# Side-chain swaps in a minibinder against (d)CMP kinase

The target is (d)CMP kinase from the Parcubacteria group.

Target sequence: MKKQIITIAGANGGGKSSTSKKVAKILGFEHFSSGDFMRAIAKENNITLEELGKIAEKEDWVDKKIDDYVKQVGSQEKAIIDSRLAFHFIPESFKVYLDLDPKIAAQRILNDMKNNPARHLENEGQVESIEKMVEKSAKRLASERKRYFDLYGIKDHKNKENFDLIVDTDKNNLEQVVDIVVKEYKKWAKEN

Starting binder: MSDEEILKELKEVLEAFKKYIGDDKKFDKQIEDLFDLWMGRFDDIEDLLELVKDRFKKYVKENQ

Every structure and binding outcome here is a computer prediction, not a measurement.

## L34V + E50R

Computed binding goes down with L34V + E50R, so the starting binder remains the working design. Its Leu34, in helix 2, rests against target Glu50, while its own Glu50, in helix 3, forms a salt bridge with target Arg39. The variant cannot be placed reliably. Shortening the leucine or setting arginine against arginine could each be responsible.

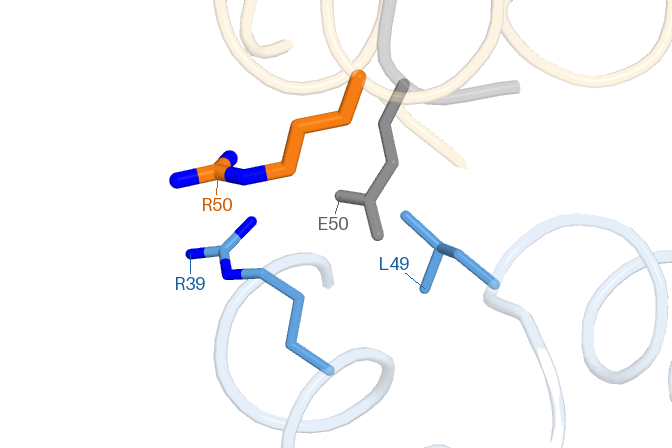
E50R near target Arg39 and Leu49, with the old side chain gray, the new one orange and target residues blue. Each close-up shows one of several predicted models, with close polar atoms joined by dashes; the text goes by what most predictions agree on, which may be fewer bonds.

## K19I + L51D

K19I + L51D comes out far behind in the prediction, with no dependable binding position. Binder Lys19, in helix 1, has no lasting target contact, but Leu51, in helix 3, lies against target Leu49 and Glu50. Aspartate there probably trades hydrophobic packing for repulsion from the glutamate.

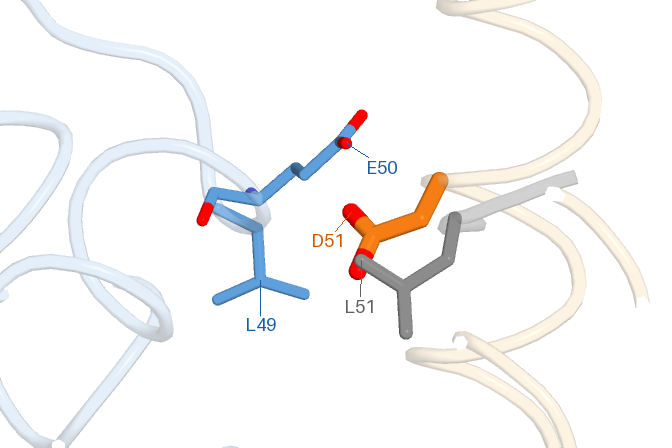
L51D laid onto the working design's pose, beside target Leu49 and Glu50.

## D36Y + L51G

With D36Y + L51G, computed binding falls and the placement becomes uncertain. Tyrosine cannot keep the salt bridge from binder Asp36, in helix 2, to target Lys136. Glycine removes the binder's Leu51 side chain and may loosen helix 3. Either swap could matter.

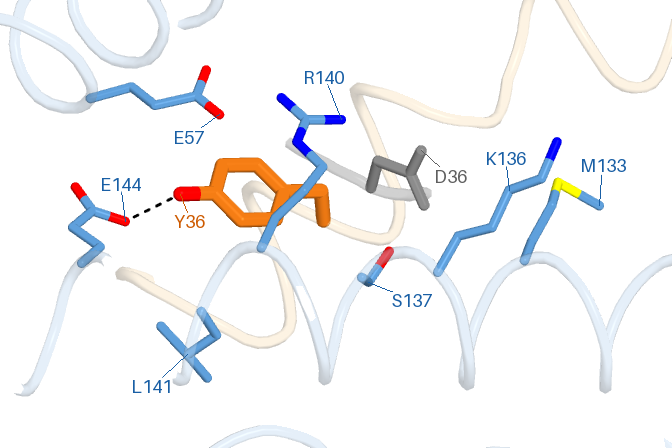
D36Y among target residues including Lys136, Arg140 and Glu144.

## F35Y + R41K

Computed binding goes up with F35Y + R41K, which becomes the working design. In binder helix 2, Tyr35 keeps phenylalanine's contact with target Met133 and adds Ile109. Binder Lys41 retains the salt bridge to target Asp63 and gains a hydrogen bond to the Ala56 backbone; its positively charged target neighbor is now Arg147 instead of Arg84.

The whole binder also shifts, bringing its Leu14 and Ile31 onto target Met113 as its Lys11 lets go. Neither swap can take the credit alone.

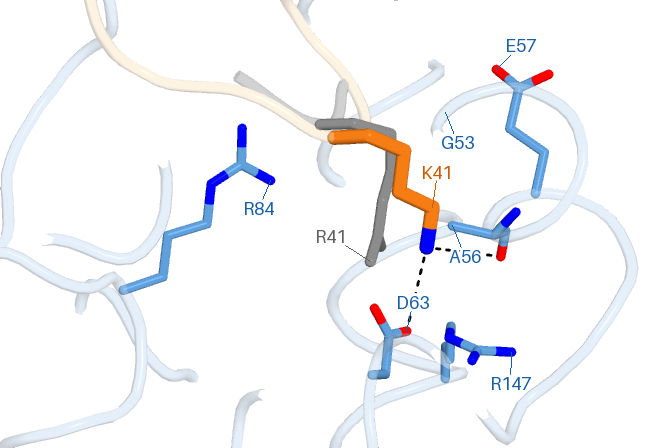
R41K with target Ala56, Glu57, Asp63, Arg84 and Arg147.

## L14P + D44E

Computed binding drops sharply for L14P + D44E, and no trustworthy complex emerges. Binder Leu14 touches target Met113, and proline is likely to distort helix 1 there. Binder Asp44, in the loop between helices 2 and 3, sits against target Ser17 near Asp82, where a longer acid may fit poorly.

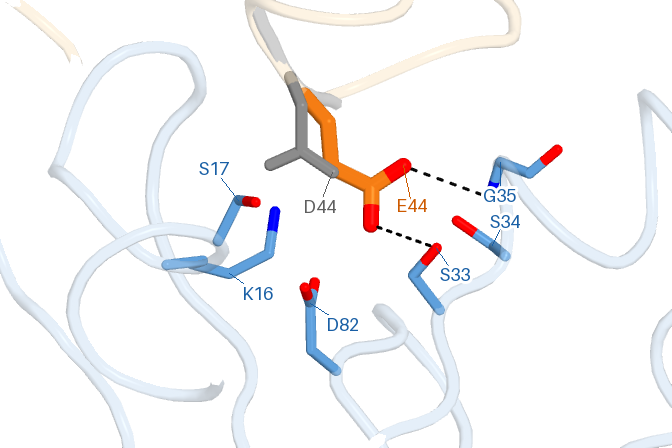
D44E near target Lys16, Ser17 and Asp82.

## F42N + I45L

The prediction puts F42N + I45L far behind, without a clear placement. The binder's loop residue Phe42 nestles against target Met38, Leu49 and Gly53, whereas its Ile45, in helix 3, only grazes target Ile109. Replacing the ring with a small polar group seems the likelier cause, though the swaps are not separated.

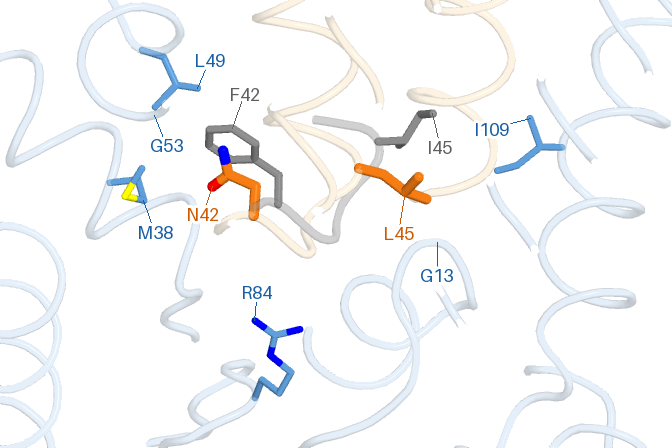
F42N and I45L with target Met38, Leu49, Gly53 and Ile109.

## G40R + K41F

G40R + K41F sends computed binding far down. At the end of binder helix 2, Arg40 keeps glycine's backbone hydrogen bond to target Arg84 but brings positive charge beside target Arg140 and Arg147. Binder Phe41 still touches target Ala56 and Glu57, yet loses lysine's hydrogen bond and its salt bridge to target Asp63. Both swaps appear to worsen the charge match.

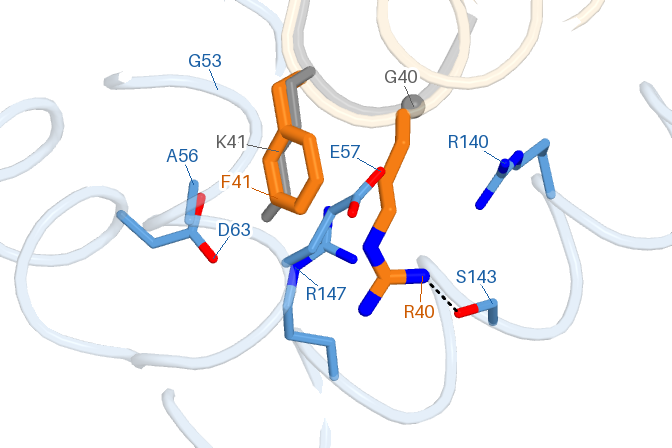
G40R and K41F with target Ala56, Glu57, Asp63, Arg140 and Arg147.

## E50N + L51P

E50N + L51P trails by a wide margin in the prediction, and its position is unresolved. Asparagine lacks the charge that pairs binder Glu50 with target Arg39. Proline gives up the leucine lying against target Leu49 and Glu50, and probably disrupts binder helix 3.

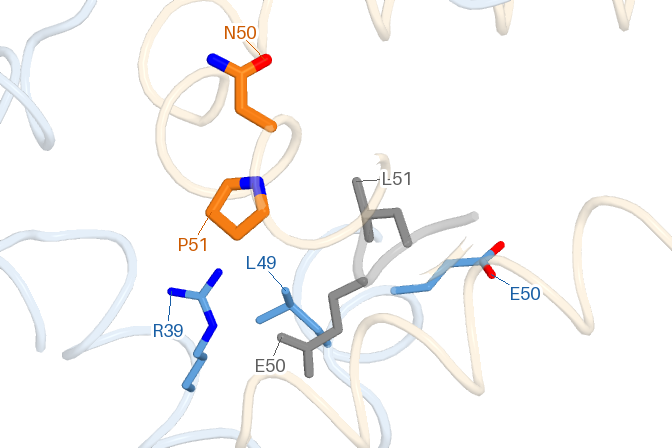
E50N and L51P laid onto the working design's pose, with target Arg39, Leu49 and Glu50.

## G40N

Computed binding is about level with G40N, and the swap is not kept. Binder Asn40 preserves the backbone bond to target Arg84 and adds hydrogen bonds to target Glu57 and Arg140. Meanwhile, binder Asp36 loses its contact with target Lys136 and its backbone bond to target Arg140. The gains and losses may cancel.

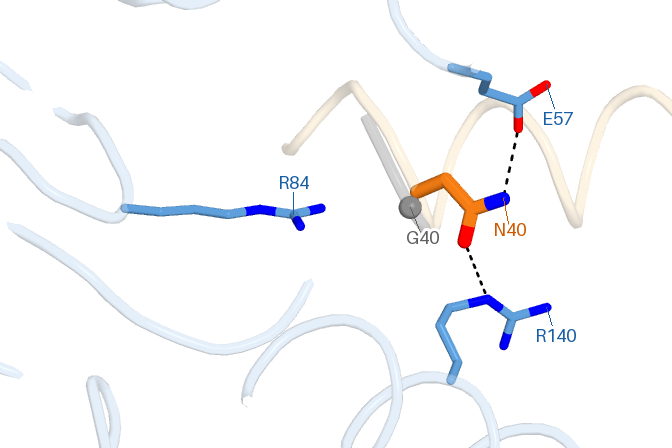
G40N with target Glu57, Arg84 and Arg140.

## L37M

L37M lowers computed binding greatly. Binder Leu37, in helix 2, lies across target Glu50, Gly53, Lys54 and Glu57; methionine keeps these contacts except the last. Branched leucine may fit this helical surface better than a flexible chain, but the contacts hardly explain so large a drop.

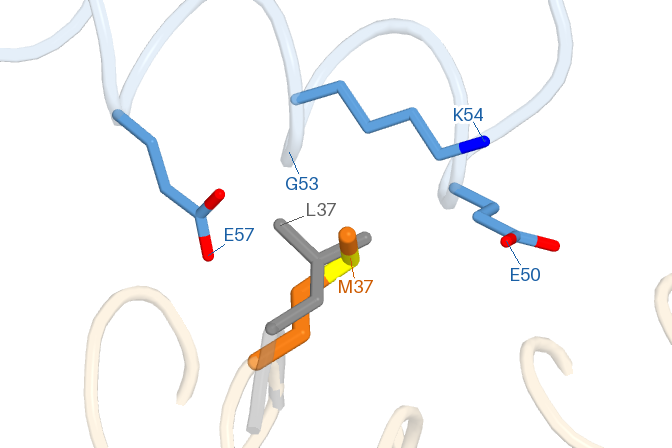
L37M with target Glu50, Gly53, Lys54 and Glu57.

## G40E + R55K

G40E + R55K lands far behind in the prediction, with no convincing placement. Glutamate at binder position 40 adds bulk and charge near target arginines, but also near target Glu57, which could repel it. In helix 3, binder Arg55 pairs with target Glu50, and lysine may not reproduce that geometry.

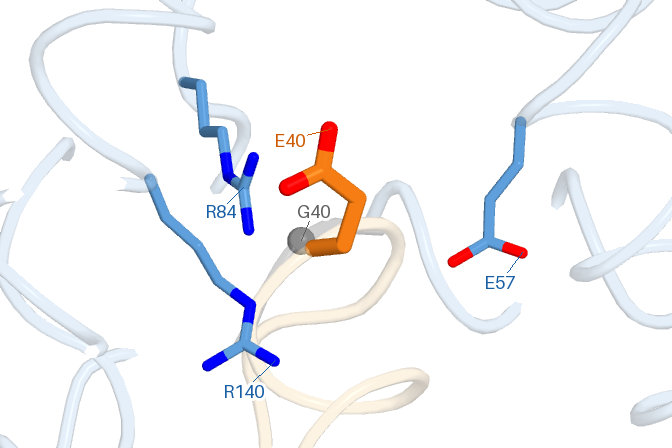
G40E with target Glu57, Arg84 and Arg140.

## M39E

M39E comes out ahead in the prediction and joins the working design. Binder Met39, in helix 2, touches target Asn12. Glutamate gives that up, keeps the backbone bond to target Arg84, and adds a hydrogen bond to target Ser137 and a salt bridge to Arg140. Pairing with that arginine plausibly explains the gain. Binder Phe27 also picks up target Lys114.

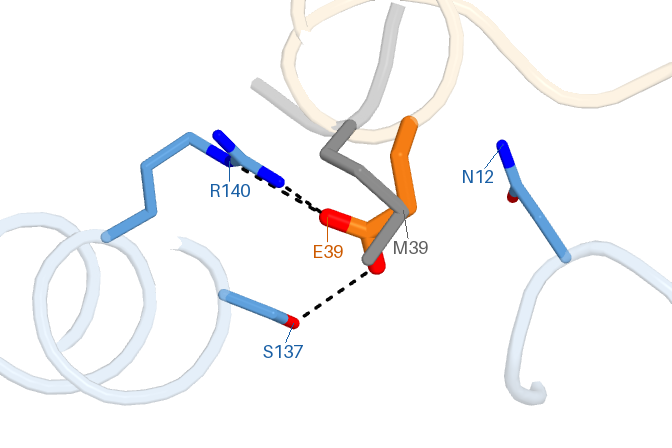
M39E with target Asn12, Ser137 and Arg140.

## L7I + K41N

Computed binding falls steeply with L7I + K41N. In binder helix 1, position 7 goes from no stable contact to brushing target Asp112. Binder Asn41 hydrogen-bonds to target Glu57 but loses lysine's links to target Asp63 and the Ala56 backbone. A short, neutral side chain seems a poor substitute there.

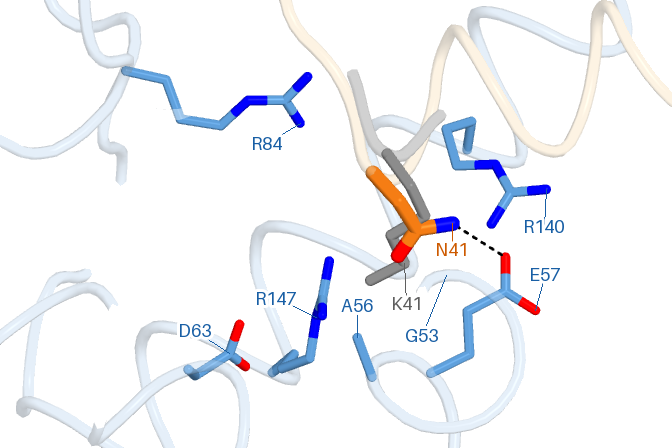
K41N with target Gly53, Ala56, Glu57 and Asp63.

## D3E + K18Q

Computed binding rises with D3E + K18Q, and both helix 1 swaps are carried forward. Binder Glu3 keeps a hydrogen bond to target Ser18 but loses the salt bridge to target Lys21. Where binder Lys18 only skims target Lys114 and Asn115, Gln18 hydrogen-bonds to target Asn116 and lies against Ala118 and Arg119. Binder Glu15 and Asp24 gain contacts with the same loop. Removing a positive charge may let this loop settle closer, although K18Q is not tested alone.

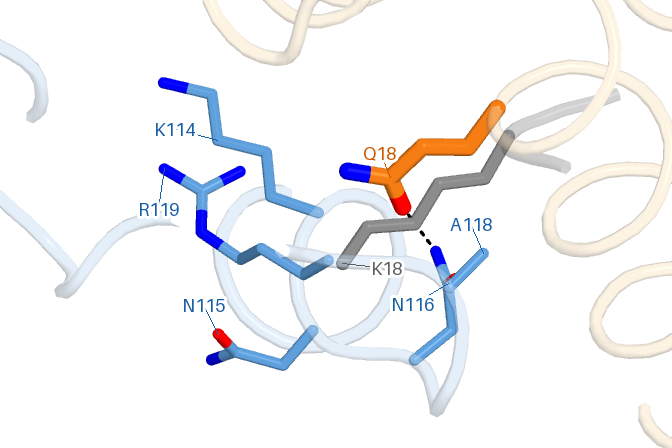
K18Q with target Lys114, Asn115, Asn116, Ala118 and Arg119.

## D28L + K58I

D28L + K58I falls behind in the prediction. Binder Asp28, in helix 2, touches target Lys114 and pairs with Arg119; leucine meets target Gln126 instead. Binder Ile58, in helix 3, removes a positive charge near target Lys54 but finds no stable partner. Binder Glu15 and Gln18 also lose contacts with the target loop, and the losses seem to outweigh gains elsewhere.

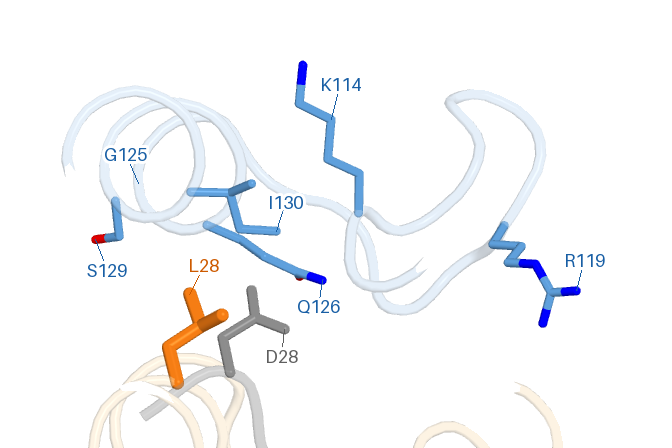
D28L with target Lys114, Arg119 and Gln126.

## D24L + K41D

For D24L + K41D, computed binding goes far down and the complex is poorly defined. Binder Asp24, in helix 2, hydrogen-bonds to the backbone of target His120 and Leu121, which a leucine side chain cannot do. Binder Asp41 would put negative charge near target Glu57 and Asp63. Both changes plausibly hurt.

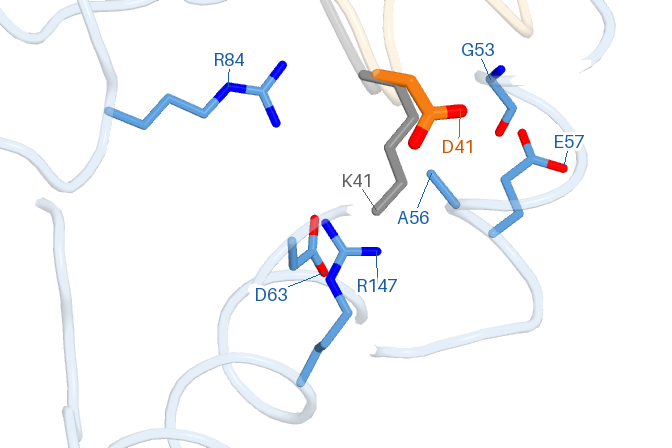
K41D with target Ala56, Glu57 and Asp63.

## L48Y

L48Y leaves computed binding much lower. Binder Leu48, in helix 3, touches target Met113, whereas tyrosine holds no consistent target contact. Binder Glu15 and Gln18 lose loop contacts too, suggesting that the larger ring disturbs the surrounding fit.

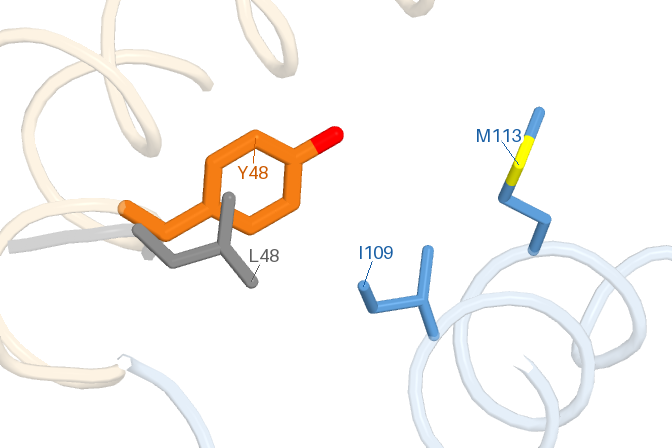
L48Y with target Ile109 and Met113.

## D44R

D44R comes out far behind in the prediction and cannot be positioned reliably. Binder Asp44 touches target Ser17 near the like-charged Asp82, so reversing its charge might look helpful. Arginine may simply be too large, which would also fit the variant containing D44E.

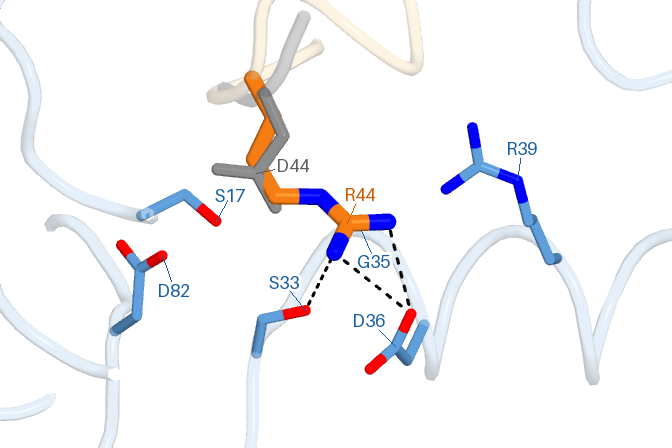
D44R with target Ser17, Arg39 and Asp82.

## The resulting design

The best design carries D3E + K18Q + F35Y + M39E + R41K. It comes out far ahead of the start in the prediction, with a confidently modelled interface.

Final binder: MSEEEILKELKEVLEAFQKYIGDDKKFDKQIEDLYDLWEGKFDDIEDLLELVKDRFKKYVKENQ

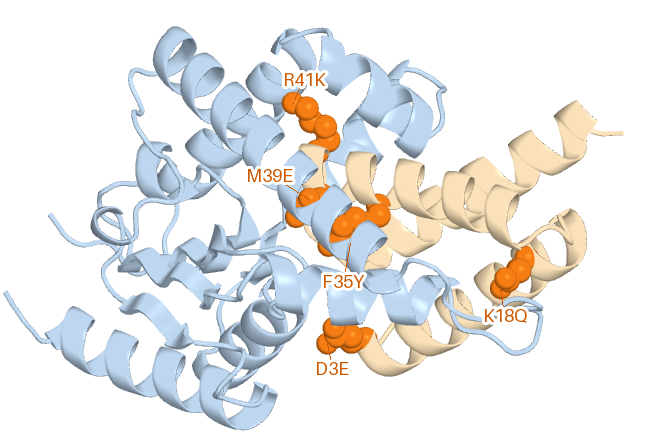
The final complex, with the target pale blue, the binder pale orange and side chains that differ from the start as orange spheres.

## What this target wants from a binder

The predictions favor an interface centered on the end of binder helix 2 and the following loop. Single swaps give the clearest evidence, supporting glutamate at 39 facing target Arg140, leucine at 37 and 48, and aspartate over arginine at 44.

Paired swaps suggest more tentatively that the binder benefits from lysine at 41 for target Asp63, aromatic rings at 35 and 42, an acid at 50 for target Arg39, and leucine at 51. The target loop from Asn116 to Leu121 appears to suit a neutral polar residue at binder position 18 and aspartates at 24 and 28. Binder position 40 accepts glycine or asparagine.

The predictions disfavor variants that put proline in binder helices, charge at 40, extra bulk at 44 or 48, or a neutral or acidic residue at 41. Even a conservative swap such as L37M can cost much of the computed binding.